Client: The target is a Bet v I domain-containing protein from Asteraceae, or possibly one domain of it: MGIKGKVVREVDIKCGGNFIHEFFTHKPHEMAVIAPDIIRSCNLVFGQWGASGSVVSWQFIHDGKVASTKEMIEVGDNKIVFKVIEGDALKAYNALSFSIHVKEIGGKQFGVWSVEFQKVNATIPDPTSYLDMLCGFTKDMNAYVLKQTTA

The starting binder is: MSLREAAEALAAEYRRELAERGVLESSPRVDGNVVELTMTYLDPDADRPRYVQIEFEADNAAEVRRLFDRLAREV

The predicted pose of the binder on its target:
Amino acid sequence: MGIKGKVVREVDIKCGGNFIHEFFTHKPHEMAVIAPDIIRSCNLVFGQWGASGSVVSWQFIHDGKVASTKEMIEVGDNKIVFKVIEGDALKAYNALSFSIHVKEIGGKQFGVWSVEFQKVNATIPDPTSYLDMLCGFTKDMNAYVLKQTTA
Amino acid sequence: MSLREAAEALAAEYRRELAERGVLESSPRVDGNVVELTMTYLDPDADRPRYVQIEFEADNAAEVRRLFDRLAREV
Repeated sequence: MGIKGKVVREVDIKCGGNFIHEFFTHKPHEMAVIAPDIIRSCNLVFGQWGASGSVVSWQFIHDGKVASTKEMIEVGDNKIVFKVIEGDALKAYNALSFSIHVKEIGGKQFGVWSVEFQKVNATIPDPTSYLDMLCGFTKDMNAYVLKQTTA
Repeated sequence: MSLREAAEALAAEYRRELAERGVLESSPRVDGNVVELTMTYLDPDADRPRYVQIEFEADNAAEVRRLFDRLAREV
């Protein structure tokens, strides 16, 4: 595997594509409520929710250890990008960004997570662990929203 | 042998090993020195097959082979 690349995975969304876009744009701090064992905190450190160029600070569990990042948000019509600008991940990746967009096929909607990266060297694994975490979180979010609407 | 031809040949060569990991189909595509591999697999939590797509730069067939070697070994 080369040093520069992108990994992409599709996941069911049962809470609606508008909800996905609204959630990651305006309410990503609620990830710590939805999956507290993985996401410890999500705080706005510059800008405002929903605005491109805003910076978010995350604390989370990765590979059994507490990790943190600061990520700049870019908000598009159907796509939200979180570009890592600080954090432990930059020890392994010179560039790392996560994006989510919604895809519709036959009236059914899917979340499409992408991780774009540049490794510091060839010994660094592909960032599939981040992709798995993001897709797993989306499944948790589906379950959480369904509980809220049925209560 | 072109990069595209190498990727197609390697997808065929590794078909069985990838199938042991649950990959139903692997489809390479090459644009310049960018190799894109789309792998379709069953997801037991979904009502249809899922895919994983990997893109990377490769200068030669040996680099593409290293990709398939890694994919065949991952659990």

Consultant: Every structure and outcome here is a computed prediction, and none has been confirmed by experiment.

Client: How does the binder fare with Tyr51Asp + Phe56Asn?

Consultant: It ranks higher and becomes the parent sequence, the reference for further mutations. Both positions are on the binder's third strand. Tyr51 rests against target Glu10; Asp51 adds backbone hydrogen bonds to it, despite their like charges, and a salt bridge to target Lys103. Asn56 keeps the phenylalanine's contact with target Met1 and hydrogen bonds to the backbone of target Gly2. The binder also shifts, pairing its Glu57 backbone with Gly2. Better strand pairing may explain the gain, but neither mutation can be credited alone.

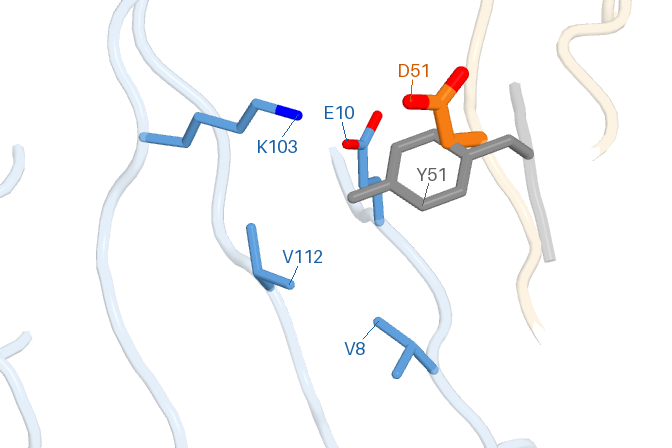
Tyr51Asp, with the old side chain gray, the new one orange, and target Val8, Glu10, Lys103 and Val112 blue. Here and below, any dashes link polar atoms that lie close in one sampled model; the text counts only contacts that most of the models share.

Client: What about Glu57Leu?

Consultant: That mutant scores far below the parent sequence. Glu57 pairs with target Gly2 through its backbone, and with leucine the binder has no reliable placement. Leucine could make the same backbone bond, so this contact does not explain the drop.

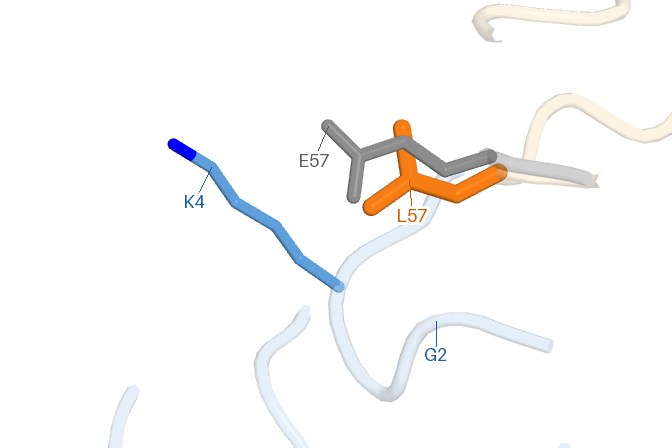
Glu57Leu beside target Gly2 and Lys4.

Client: And Arg48Leu + Val52Gln?

Consultant: It is expected to be a much weaker binder. In the parent sequence, loop residue Arg48 lies against target Lys108 and Phe110 and hydrogen bonds to the backbone of target Gln109, while strand residue Val52 touches target Arg9. The mutant's docking is uncertain. Leucine cannot make arginine's side-chain bond, but either mutation could be responsible.

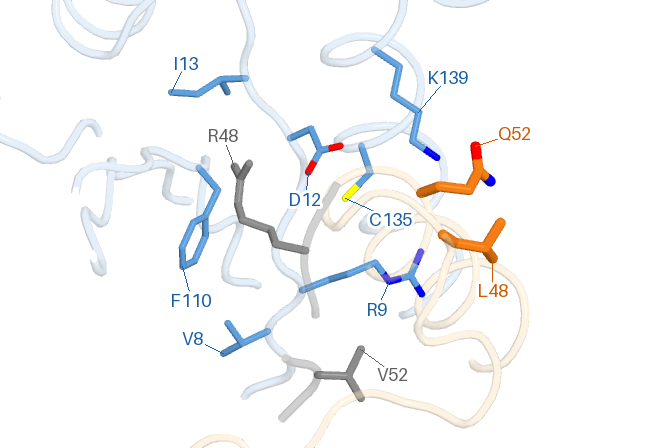
Arg48Leu + Val52Gln with target residues including Arg9, Asp12 and Phe110.

Client: What does Asn56Leu do?

Consultant: It ranks far lower, with no dependable bound arrangement. Leucine is close to asparagine in size but lacks the amide that bonds to target Gly2, suggesting that this polar contact matters.

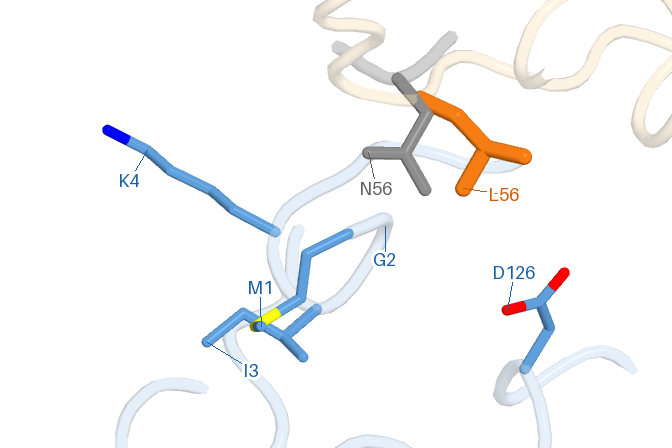
Asn56Leu near target Met1, Gly2, Ile3 and Lys4.

Client: How does Asp47Asn compare?

Consultant: It scores below the parent sequence. In the binder's loop, Asp47 forms a salt bridge with target Lys14 while sitting near the like-charged target Asp12. Asn47 holds no consistent contact, so losing the attraction may cost more than relieving the repulsion gains.

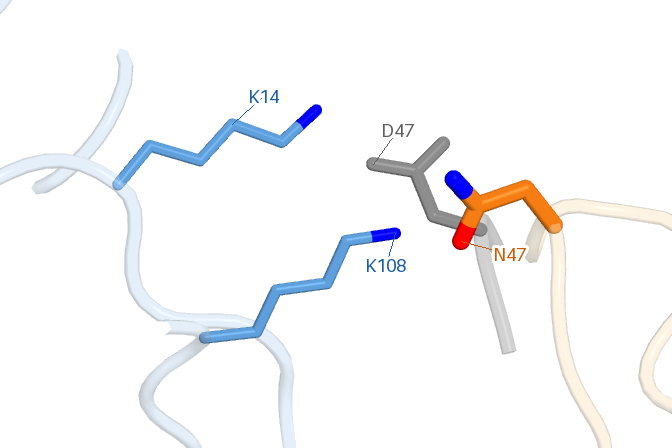
Asp47Asn with target Lys14 and Lys108.

Client: And next door, Ala46Asn?

Consultant: A much weaker binder is expected. Ala46 only grazes target Asp12, yet with asparagine the complex cannot be modelled with confidence. So small a contact leaves the result unexplained.

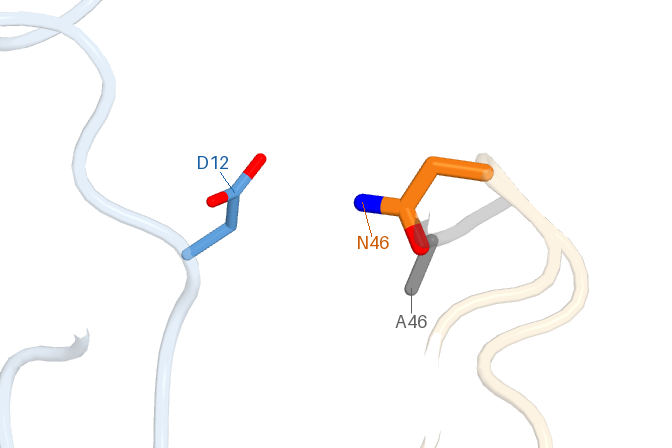
Ala46Asn beside target Asp12.

Client: What happens with Glu55Lys + Glu63Gln?

Consultant: The pair ranks far lower, and its position on the target is unresolved. Binder Glu55 pairs backbones with target Lys6 and lies against it, so a lysine here might be repelled. Glu63, on the binder's second helix, touches target Met1 and hydrogen bonds to its backbone. The two effects cannot be separated.

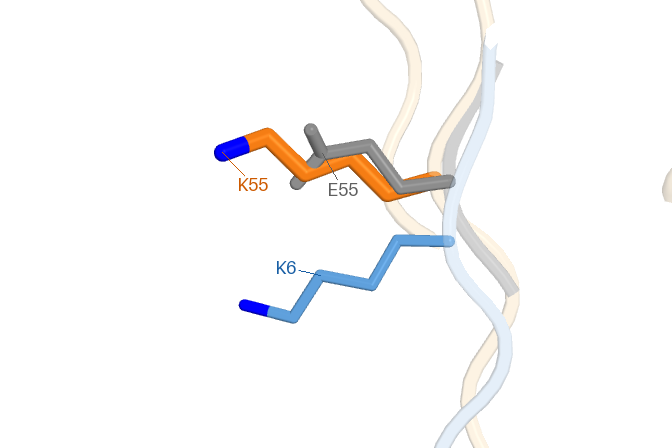
Glu55Lys beside target Lys6.

Client: What about Arg70Tyr?

Consultant: This mutant scores far below the parent sequence and finds no convincing fit. From the second helix, Arg70 forms a salt bridge with target Asp126, although target Lys119 is close by. Neutral tyrosine cannot replace that bridge, a plausible reason for the loss.

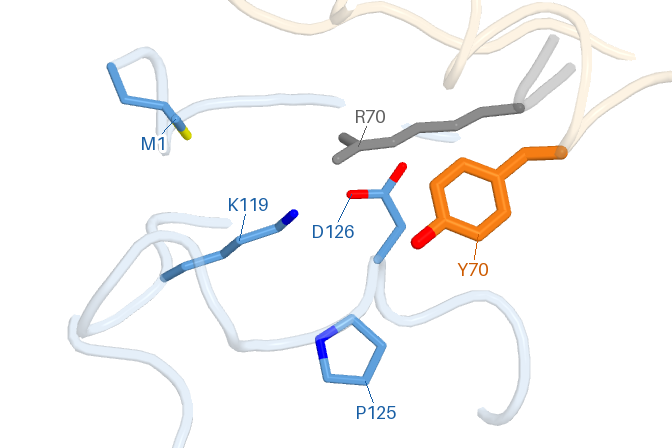
Arg70Tyr among target Met1, Lys119, Pro125 and Asp126.

Client: How does Arg50Pro do?

Consultant: It ranks lower. Arg50, on the third strand, forms a salt bridge with target Asp12, whereas proline just brushes target Glu10. The binder shifts, Gln53 loses its packing against target Val8, and Asn56 lets go of target Met1 and Gly2. Proline suits strands poorly, which may explain why the disturbance travels so far.

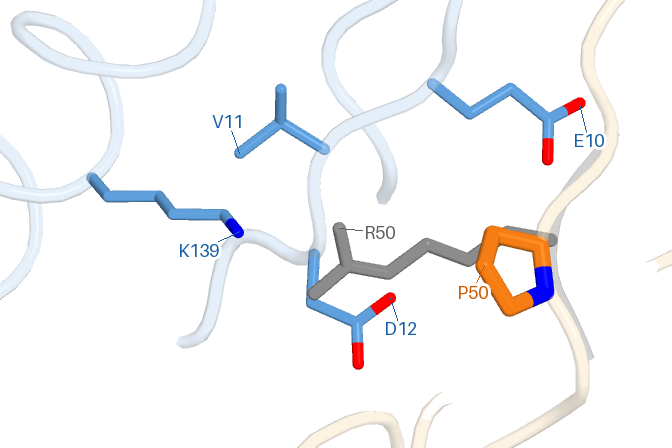
Arg50Pro with target Glu10, Val11, Asp12 and Lys139.

Client: And Leu67Phe?

Consultant: It is expected to be a far weaker binder. Helix residue Leu67 sits against target Met1, and the mutant cannot be placed reliably. Both side chains are hydrophobic, so the ring's size or shape may be the problem.

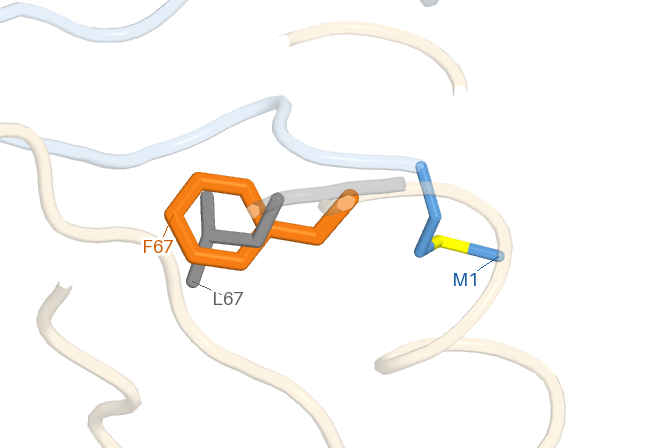
Leu67Phe beside target Met1.

Client: What comes of Asn56Val?

Consultant: It ranks far below the parent sequence, with no trustworthy docking. Valine generally favors strands, but like leucine it offers no side-chain hydrogen bond to target Gly2. That fits a preference for asparagine's amide here.

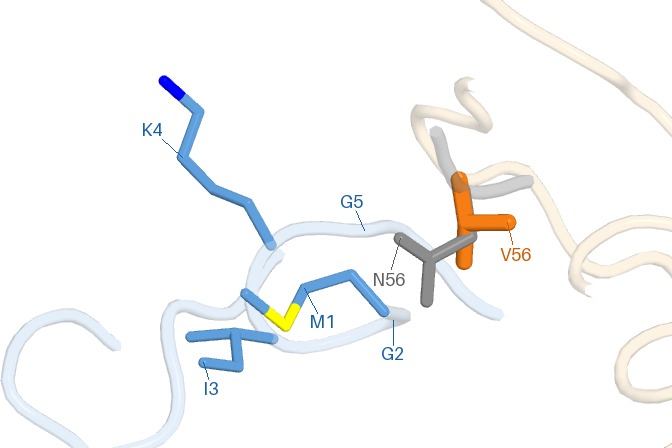
Asn56Val alongside target Met1 through Gly5.

Client: What about Glu74Gln?

Consultant: It scores above the parent sequence and replaces it. On the second helix, Glu74 forms a salt bridge with target Arg9 and touches target Thr128. Gln74 keeps both partners, now hydrogen bonding to Arg9, and binder Asn56 gains packing against target Gly2. A neutral partner for Arg9 seems sufficient, though why it is preferred is unclear.

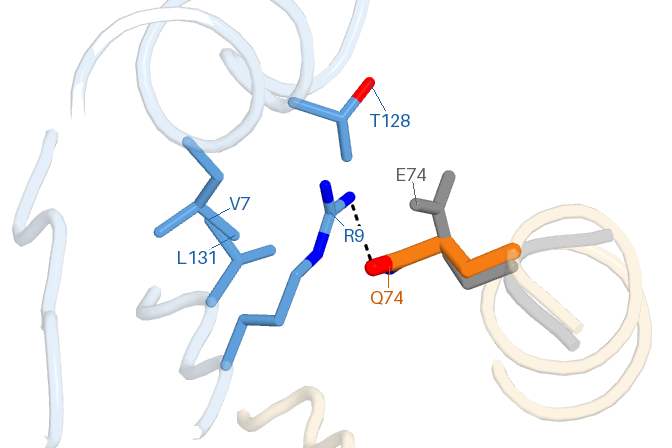
Glu74Gln with target Val7, Arg9, Thr128 and Leu131.

Client: And Glu55Tyr + Asn56Leu?

Consultant: That mutant ranks far lower and has no well-defined complex. In the parent sequence, these strand positions hydrogen bond to target Lys6 and Gly2. Asn56Leu already causes a large drop alone, so this says little about tyrosine.

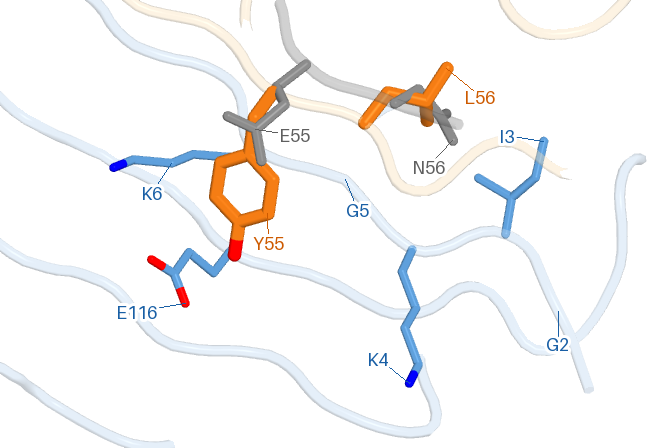
Glu55Tyr + Asn56Leu near target Gly2 through Lys6 and Glu116.

Client: How does Arg66Val fare?

Consultant: It is expected to be a stronger binder and is carried forward. Helix residue Arg66 hardly reaches target Met1, while valine settles against it, which may account for the gain. Elsewhere, binder Arg50 gains contact with target Val11, and binder Arg48 loses contacts with target Asp12 and Lys108.

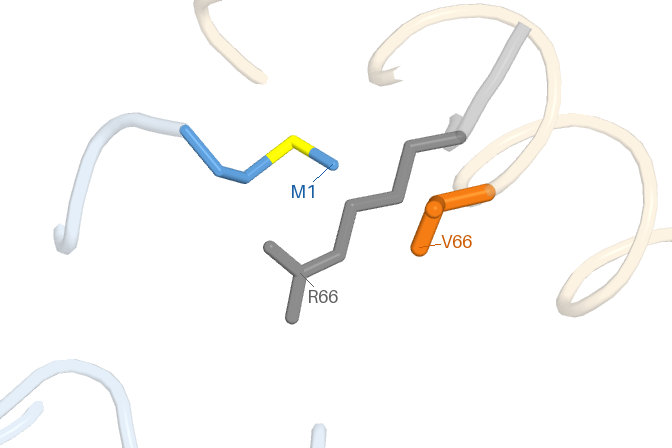
Arg66Val beside target Met1.

Client: And Val66Glu at the same position?

Consultant: It ranks higher and becomes the parent sequence. Glutamate rests against target Met1 as valine does, so the contacts do not explain the difference. Going from positive to neutral to negative may suit the nearby amino terminus of the modelled target chain.

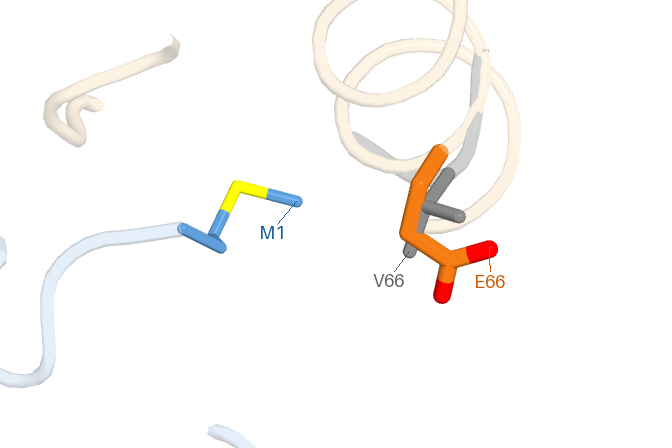
Val66Glu next to target Met1.

Client: What does Glu63Asp do?

Consultant: It scores about level with the parent sequence, which keeps Glu63. Aspartate still touches target Met1 and bonds to its backbone, though binder Asn56 loses its packing against target Gly2. Either acidic side chain appears to serve.

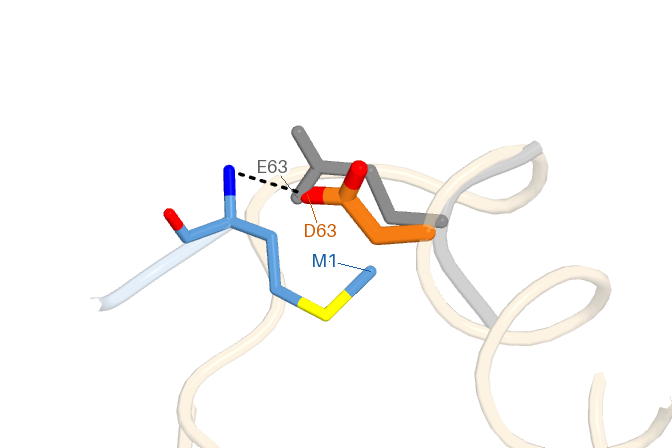
Glu63Asp beside target Met1.

Client: What about Asp51Arg + Glu57Trp?

Consultant: A weaker binder is expected, so the parent sequence stays. Both positions keep their backbone bonds, to target Glu10 and Gly2 respectively, but Arg51 brings a positive charge near target Lys103. That repulsion may contribute, as may the tryptophan.

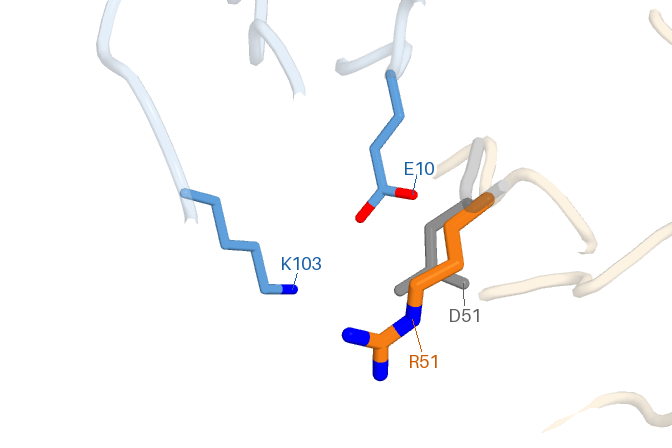
Asp51Arg with target Glu10 and Lys103.

Client: Which design ranks highest overall?

Consultant: The one carrying Tyr51Asp + Phe56Asn + Arg66Glu + Glu74Gln, which scores far above the start and has a confidently predicted interface: MSLREAAEALAAEYRRELAERGVLESSPRVDGNVVELTMTYLDPDADRPRDVQIENEADNAAEVRELFDRLARQV

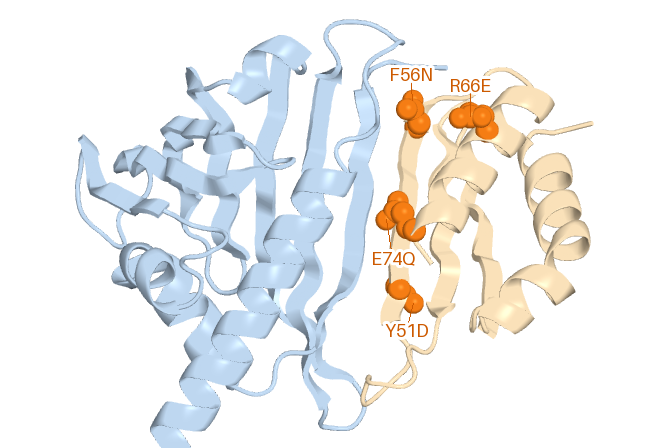
The whole complex, with the target pale blue, the binder pale orange and the side chains that differ from the start as orange spheres.

Client: What does this target want from a binder?

Consultant: The predictions favor a strand that pairs with the target's opening segment, joining the backbones of binder positions 51, 53, 55 and 57 to target Glu10, Val8, Lys6 and Gly2. Along it they prefer asparagine at 56 to bond to Gly2, and the top design has acidic residues at 51, 55 and 57.

On the binder's second helix, they favor surrounding target Met1 with either acid at 63, glutamate at 66 and leucine at 67. Arginine at 70 suits target Asp126, and glutamine at 74 suits target Arg9. In the binder's loop, they support keeping Ala46, Asp47 and, less certainly, Arg48.

They disfavor hydrophobic side chains at 56, leucine at 57, proline at 50, the aromatic replacements at 67 and 70, and asparagine at 46 or 47. Positive charges at 51 and 55, near target lysines, also look risky, though that evidence comes only from paired mutations.